Client: Which surface does the nanobody cover on this gammaproteobacterial TerB family tellurite resistance protein?

Target: MTEKEYAIHMIRWINKLGLPDIEPAKRAFFMAKSFWKEGNTENFEAIKNELWLWVDNNGGPRITSERDMVIVRMIMCVASEDVTEVRDMGFFEDLLVSLGFSYDEAYEGTE

Starting binder: QVQLVESGGGLVQAGGSLRLSCTASGYIYSKRYRAWYRQAPGKERELVAAIKTSGRTNYADSVKGRFTISRDNTKNTVSLQMDSLKPEDTAVYYCNAKVYDFYGFQVVEFWGQGTQVTVSS

Modelled complex:
Amino acid sequence: MTEKEYAIHMIRWINKLGLPDIEPAKRAFFMAKSFWKEGNTENFEAIKNELWLWVDNNGGPRITSERDMVIVRMIMCVASEDVTEVRDMGFFEDLLVSLGFSYDEAYEGTE
Amino acid sequence: QVQLVESGGGLVQAGGSLRLSCTASGYIYSKRYRAWYRQAPGKERELVAAIKTSGRTNYADSVKGRFTISRDNTKNTVSLQMDSLKPEDTAVYYCNAKVYDFYGFQVVEFWGQGTQVTVSS
């Protein structure tokens, strides 16, 4: 998959899972769609810093049993100008597995 | 601290085979992302093969069908079986490991020292 195709794939997953009721996460997701689907210029630096602060204030990233925390981290994967490393490492798919999906489900349509 | 230790390089005739091995010491779990890269003189370092946490693999087009990456989780070892070697496979081969940091925001990379593979005509 190209970077754009993979980013749109991640956006589709996040839409299926539903956005958490977390304002900076909603804004970051809208920015990601603006950048990857609509081709607009976006600067993710400030919003990523807000999301990092939220994660730190809400128990930190090692809380993988919390659905909203995992979805925030999934949004951070796509709220970027460069998704190459996420794709190559399979990090988004690892997050899906932490939510209870299988690897076969997580990788469906990407290979 | 994490160390990657490579072995198995050497000189081989074209059409021959070599098996590279990379053992990780330290705090990397064996199921993490591992890869082999190579760099020939005057060329950029390129991905040869990778194995993800899932066990899924990826290969450079130039090595598909000839090279096989595998992982032994009990020994914390990743291997690269290289068959039907060609002179253009001559390079320094590097073991690579990538993990996300504690918060999952940054990638931390580890590299081996490299092992020379020379394929003669």
């Amino acid at each position: 998959m190209t970077e754009k195709e993979y980013a749109i794939h991640m956006i589709r997953w996040i839409n299926k899972l539903g956005l958490p009721d977390i304002e900076p996460a909603k804004r970051a997701f809208f920015m990601a769609k603006s950048f990857w689907k609509e081709g607009n210029t976006e600067n993710f630096e400030a919003i990523k810093n807000e999301l990092w602060l939220w994660v730190d204030n809400n128990g930190g990233p090692r809380i993988t049993s919390e659905r909203d925390m995992v979805i925030v981290r999934m949004i951070m994967c796509v709220a970027s100008e460069d998704v190459t490393e996420v794709r190559d490492m399979g990090f988004f798919e690892d997050l899906l597995v932490s939510l209870g999906f299988s690897y076969d489900e997580a990788y469906e349509g990407t290979e | 601290q994490v160390q990657l230790v490579e072995s198995g390089g050497g000189l081989v005739q074209a059409g021959g085979s070599l098996r590279l091995s990379c053992t990780a010491s330290g705090y990397i779990y064996s199921k993490r992302y591992r890869a082999w890269y190579r760099q020939a003189p005057g060329k950029e370092r390129e991905l040869v093969a990778a194995i993800k946490t899932s066990g899924r693999t990826n290969y450079a087009d130039s090595v598909k069908g000839r090279f096989t990456i595998s992982r032994d989780n009990t020994k914390n070892t990743v291997s690269l079986q290289m068959d039907s070697l060609k002179p253009e496979d001559t390079a320094v081969y590097y073991c690579n490991a990538k993990v996300y940091d504690f918060y999952g925001f940054q990638v931390v990379e580890f590299w081996g020292q490299g092992t020379q593979v020379t394929v003669s005509s």

Consultant: A mostly helical one, where target W52, M89, F91 and Y107 lie among acidic E85, D88, D94, D104 and E111. Numbering is sequential along each chain, not an antibody scheme. Nothing has been assayed; all structures and outcomes are computed.

Client: Does Y29S+Y100W leave binding intact?

Consultant: Yes, and it improves predicted binding. Binder position 29, in CDR1, has no steady contact either way. In CDR3, Y100 lies against target M89 and F91, while W100 keeps F91. The larger ring may suit this hydrophobic patch, but the contacts show no clear gain. Both substitutions enter the incumbent, the best design so far.

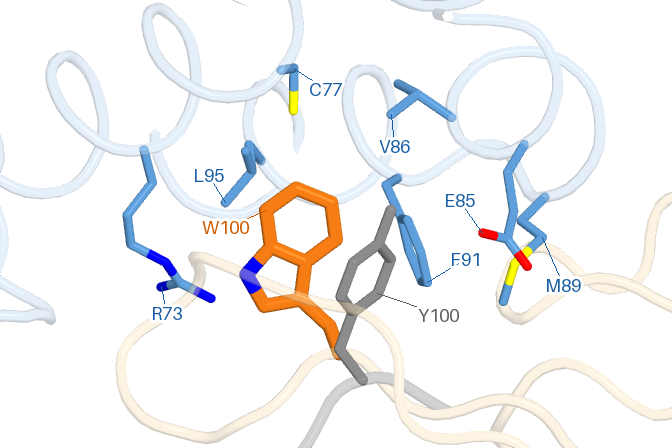
Y100W near target M89 and F91, with the old side chain gray, the new orange and target residues blue. Here and below, any dashes link polar atoms that lie close in one sampled model; the text counts only contacts that most of the models share.

Client: Would R56N+V99I be preferred over the incumbent?

Consultant: No, the incumbent is predicted to bind far better. Binder R56, in CDR2, forms salt bridges with target D104 and E111 and rests on Y107; CDR3's V99 only grazes target M89. The variant cannot be placed reliably, plausibly because short, neutral asparagine cannot replace those bridges.

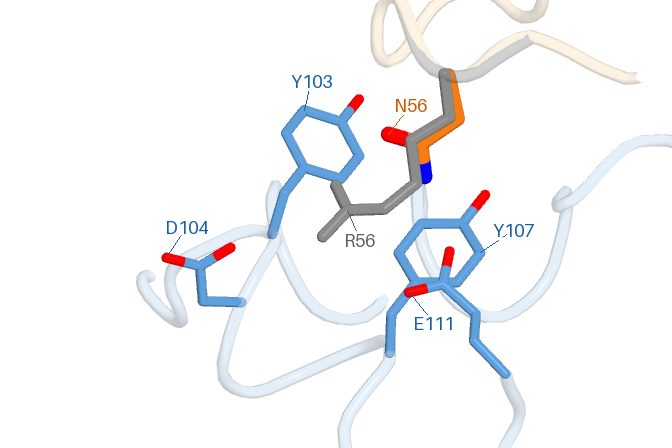
R56N overlaid on the earlier pose, near target D104, Y107 and E111.

Client: In which direction does T53R+R56W push binding?

Consultant: Sharply downward, in the prediction. CDR2's T53 hydrogen-bonds to target D94 in the incumbent. Arginine might pair with that acid, but tryptophan removes R56's charge, and no trustworthy pose emerges.

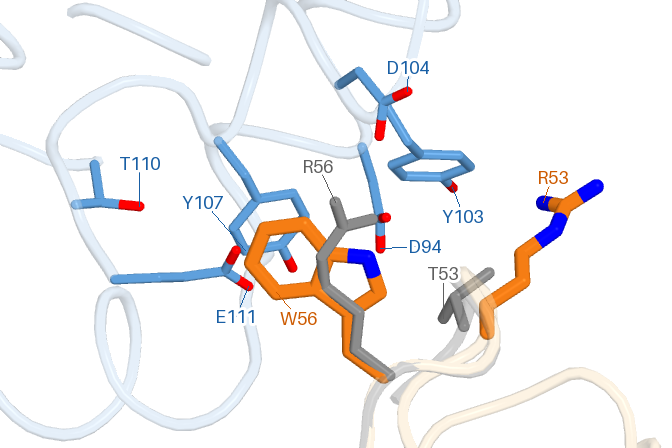
T53R+R56W overlaid on the earlier pose, near target D94, D104 and E111.

Client: Does Y33F+R56A leave binding intact?

Consultant: No, it severely impairs modelled binding. CDR1's Y33 touches target M89. Phenylalanine keeps the ring, whereas alanine strips R56 of reach and charge, making it the likelier cause. The new contacts are uncertain.

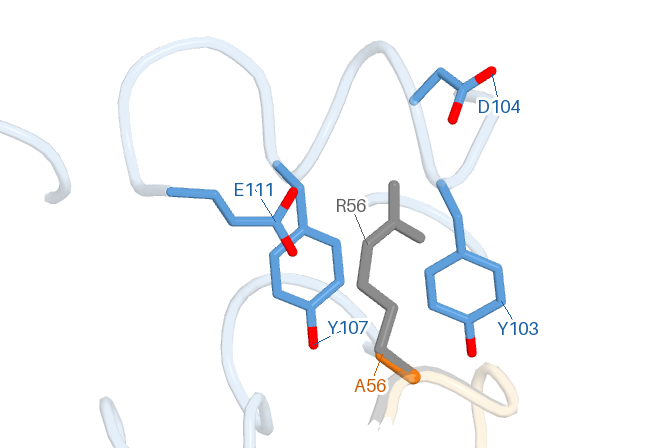
R56A overlaid on the earlier pose, near target D104, Y107 and E111.

Client: Would R32N+V107A be preferred for engaging the target?

Consultant: Yes, it is predicted to bind better. CDR1 position 32 makes no lasting contact before or after. In CDR3, the smaller A107 keeps target M89 but leaves E85, while binder Q106 gains target W52. Trimming may let the loop settle, though neither substitution is isolated. Both carry forward.

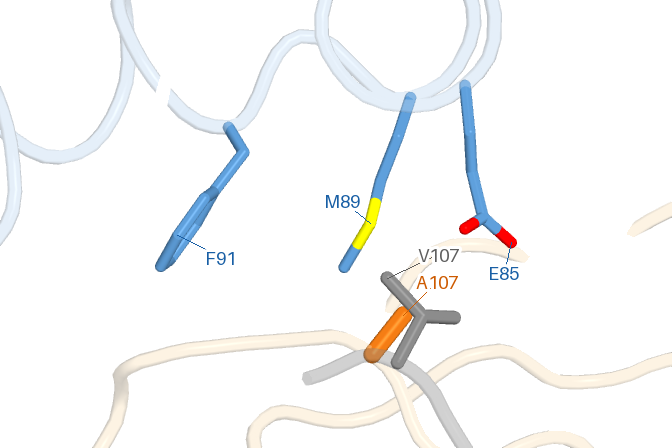
V107A beside target E85, M89 and F91.

Client: Which way does R56Y+W100F push binding?

Consultant: Steeply downward, as computed. Binder Y56 still meets target Y107 but loses the salt bridges, suggesting that packing alone is insufficient there. Binder F100 keeps W100's current partners, target M89 and F91, and adds V86. Elsewhere, CDR3 loses packing against target V55 and R73.

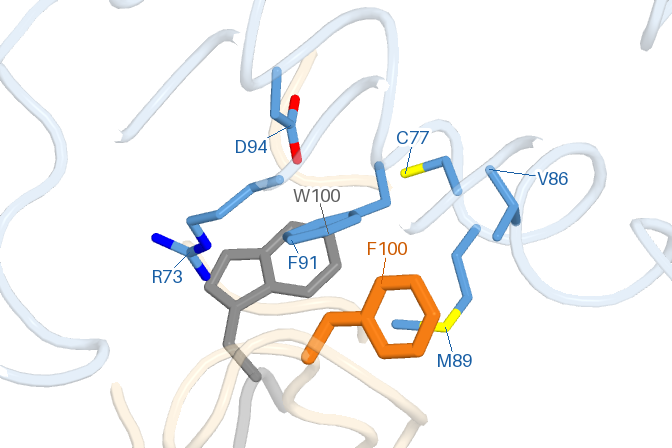
W100F among target V86, M89 and F91.

Client: Does binding survive R56D+D101T?

Consultant: No, predicted binding suffers greatly. CDR3's D101 only brushes target W52, while aspartate at binder 56 would face target D104 and E111. Repulsion is a reasonable inference, without a dependable pose to confirm it.

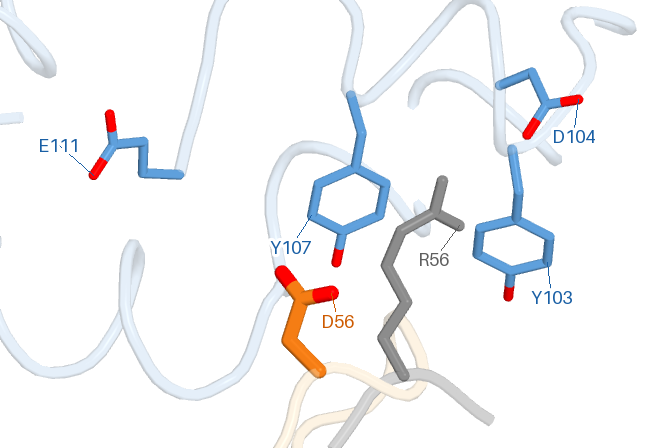
R56D with target D104, Y107 and E111.

Client: Would K52L+Y103T be preferred over the incumbent?

Consultant: No, the incumbent is expected to bind much better. CDR2's K52 lies on target M89; CDR3's Y103 touches target V55, D56 and P61, hydrogen-bonding to D56. The substitutions remove a charge and a ring, but the variant's uncertain placement leaves the cause open.

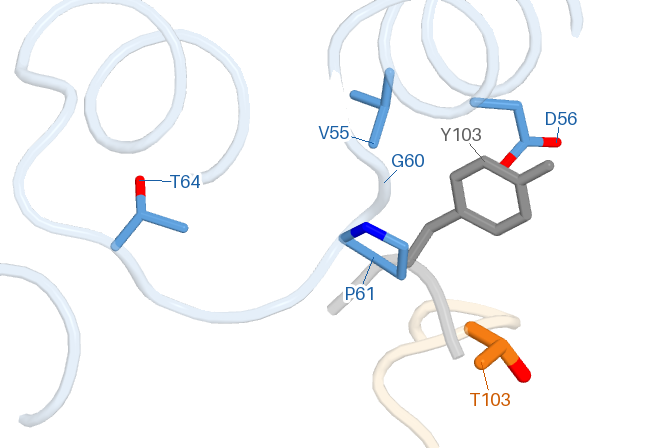
Y103T with target V55, D56 and P61.

Client: Where does Y33R+D101F send binding?

Consultant: Far downward, by prediction. Binder R33 keeps target M89 and adds a hydrogen bond to D88's backbone. However, binder F101 finds no steady partner, and CDR3 loses contacts with target W52, V55 and D56. Disturbing that loop may outweigh the new bond.

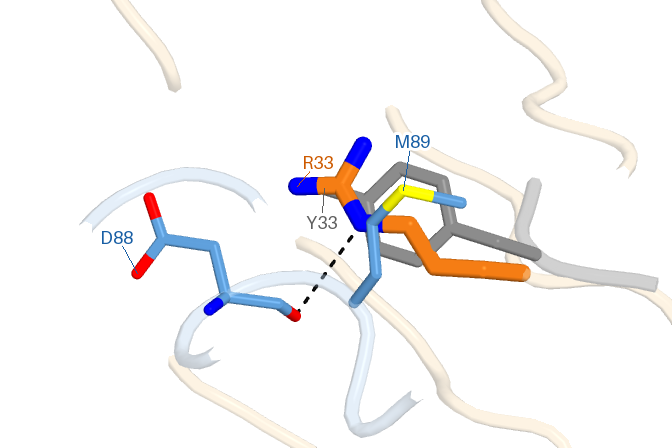
Y33R beside target D88 and M89.

Client: Does T53I+R56Y leave binding intact?

Consultant: No, computed binding is far worse, with no credible pose. Isoleucine lacks the hydroxyl that binder T53 offers target D94, and tyrosine again removes R56's charge. Either could matter.

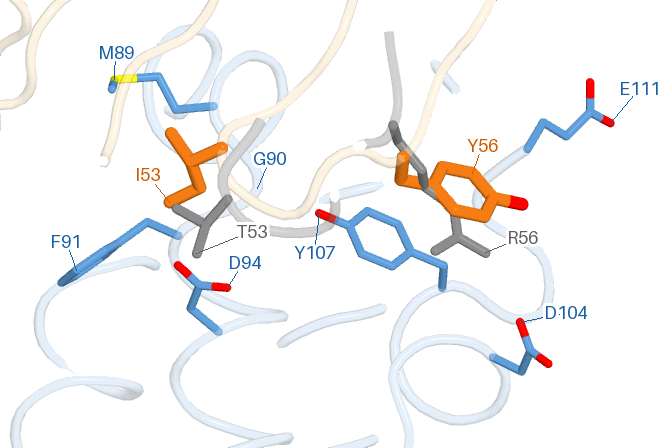
T53I+R56Y with target D94, D104, Y107 and E111.

Client: Would T53A+G104S be the preferred design?

Consultant: No, predicted binding strongly favors the incumbent. Binder A53 merely skims target D94, and CDR3's S104 loses glycine's backbone hydrogen bond to target R73. The pose shifts, perhaps because the loop needs glycine's flexibility.

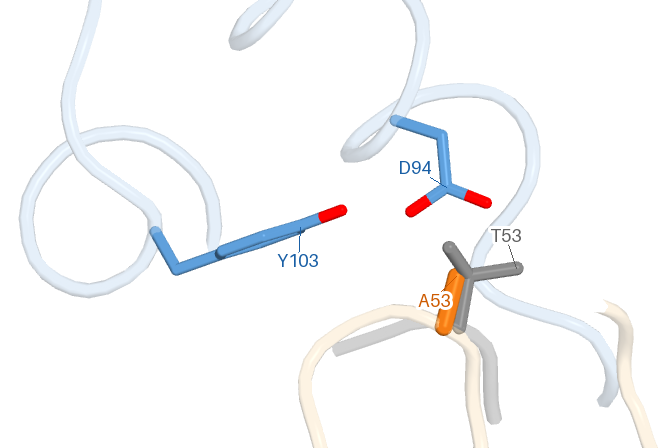
T53A near target D94 and Y103.

Client: In which direction does Y33V+T53R push binding?

Consultant: Far downward, in the model. Valine removes the binder ring resting on target M89, and arginine replaces the threonine bonded to target D94. Without a reliable pose, the contacts cannot say which hurts.

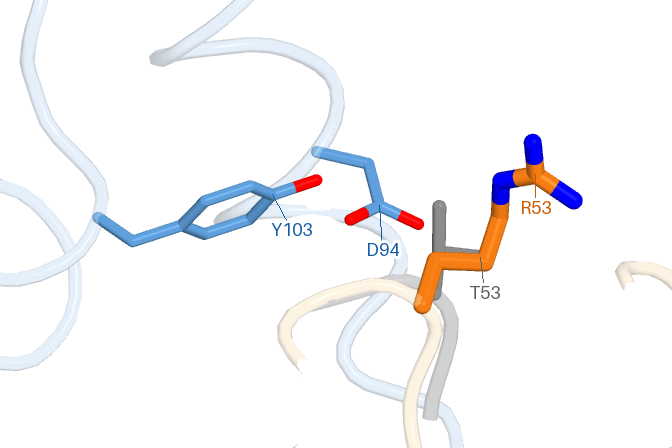
T53R overlaid on the earlier pose, near target D94 and Y103.

Client: Does T53H+Q106V preserve binding?

Consultant: No, it badly impairs predicted binding. Binder H53 still hydrogen-bonds to target D94 but no longer packs against it, and binder V106 loses target W52. Keeping that hydrogen bond is evidently not enough.

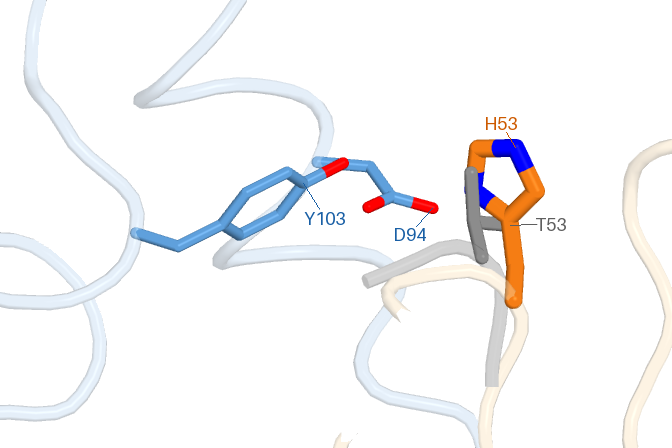
T53H near target D94 and Y103.

Client: Would F102E+Q106K be preferred over the incumbent?

Consultant: Yes, it is expected to bind better. CDR3's E102 retains phenylalanine's contact with target P61 and adds a salt bridge to R62, while binder K106 gives up target W52. Matching an acid to this basic spot plausibly helps, although the substitutions arrive together. Both are kept.

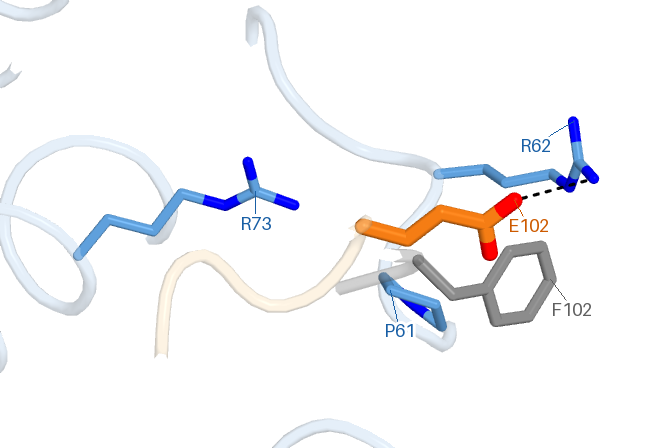
F102E beside target P61, R62 and R73.

Client: Which way does T53K+V99Y move binding?

Consultant: Upward, by prediction. Binder K53 loses the hydrogen bond but stays against target D94, so that bond is dispensable here; lysine's charge may suit the acid. Binder Y99, like valine, hardly touches target M89. Binder Y33 gains target D88, and binder E102 gains target F91. The pair joins the incumbent, with the credit unresolved.

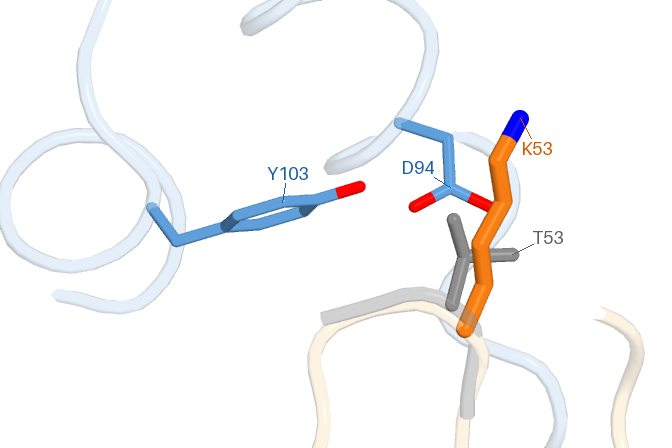
T53K near target D94 and Y103.

Client: Does Y33D+Y103V leave binding intact?

Consultant: No, modelled binding falls heavily. Binder Y33 covers target D88 and M89, and binder Y103 now lies against target R62 and I63. Their smaller replacements barely reach the surface, and binder R56 loses its bridge to target D104. A new bridge from binder K53 to target D94 apparently cannot compensate.

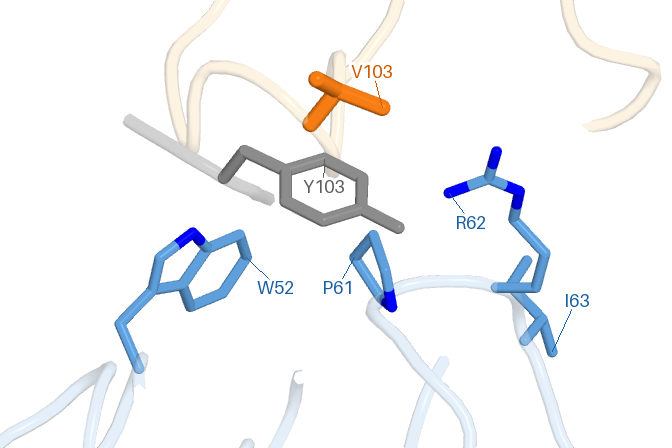
Y103V near target W52, P61, R62 and I63.

Client: Would K52T+K98T be preferred for engaging the target?

Consultant: No, the incumbent's predicted binding is far better. Both binder lysines lean on target M89, and CDR3's K98 forms a salt bridge with target E85. Threonine lacks their length and charge, which may explain why no convincing pose appears.

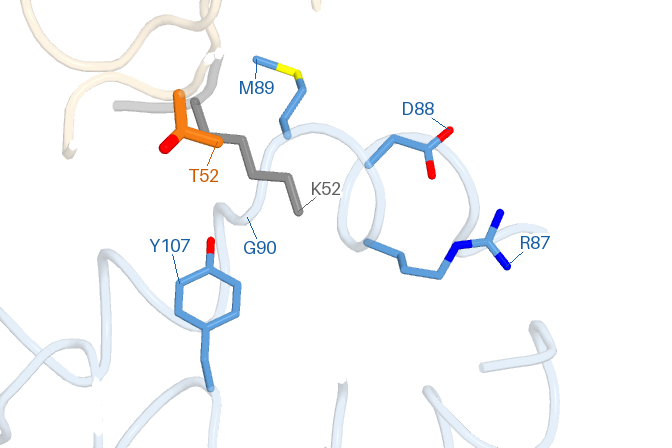
K52T overlaid on the earlier pose, near target D88, M89 and Y107.

Client: In which direction does S54G+Y103R push binding?

Consultant: Nowhere; predicted binding stays about level. CDR2's G54 retains little of serine's contact with target Y103. Binder R103 trades target R62 and I63 for W52 and a salt bridge to D56, while binder K98 loses its bridge. Gains and losses may cancel, and the incumbent stays.

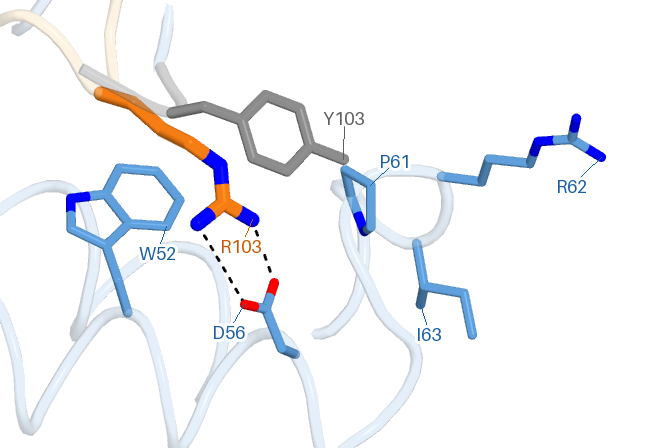
Y103R near target W52, D56 and R62.

Client: Which design is best overall?

Consultant: The one carrying Y29S+R32N+T53K+V99Y+Y100W+F102E+Q106K+V107A, predicted to bind far better than the start, with a confidently modelled interface: QVQLVESGGGLVQAGGSLRLSCTASGYISSKNYRAWYRQAPGKERELVAAIKKSGRTNYADSVKGRFTISRDNTKNTVSLQMDSLKPEDTAVYYCNAKYWDEYGFKAVEFWGQGTQVTVSS

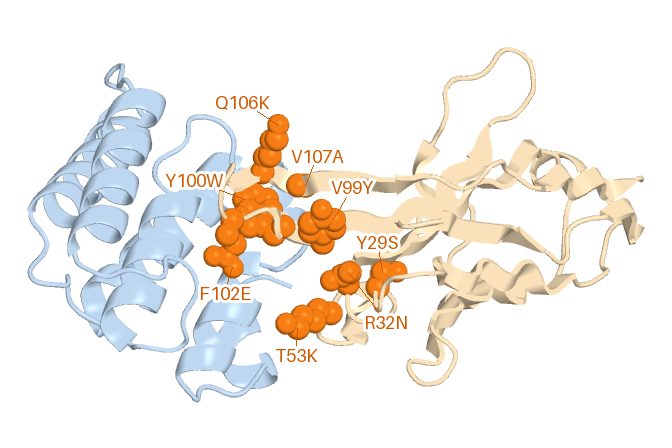
The final complex, with the target pale blue, the binder pale orange and side chains that differ from the start as orange spheres.

Client: What does this target want from a binder?

Consultant: The predictions favor long, positive side chains facing its acids: binder R56 at target D104 and E111, binder K98 at target E85, and binder K53 at target D94. They favor packing around target M89 from binder Y33, K52 and W100, with binder F105's ring against target W52, M76 and F91. An acid appears to suit binder 102, which pairs with target R73 in the final complex.

They disfavor replacing binder R56, since every design doing so fares far worse, as do those replacing Y33, K52 or G104. Binder 103 seems to accept tyrosine or arginine, but not short threonine or valine. Because substitutions always come in pairs, each single-position preference remains an inference.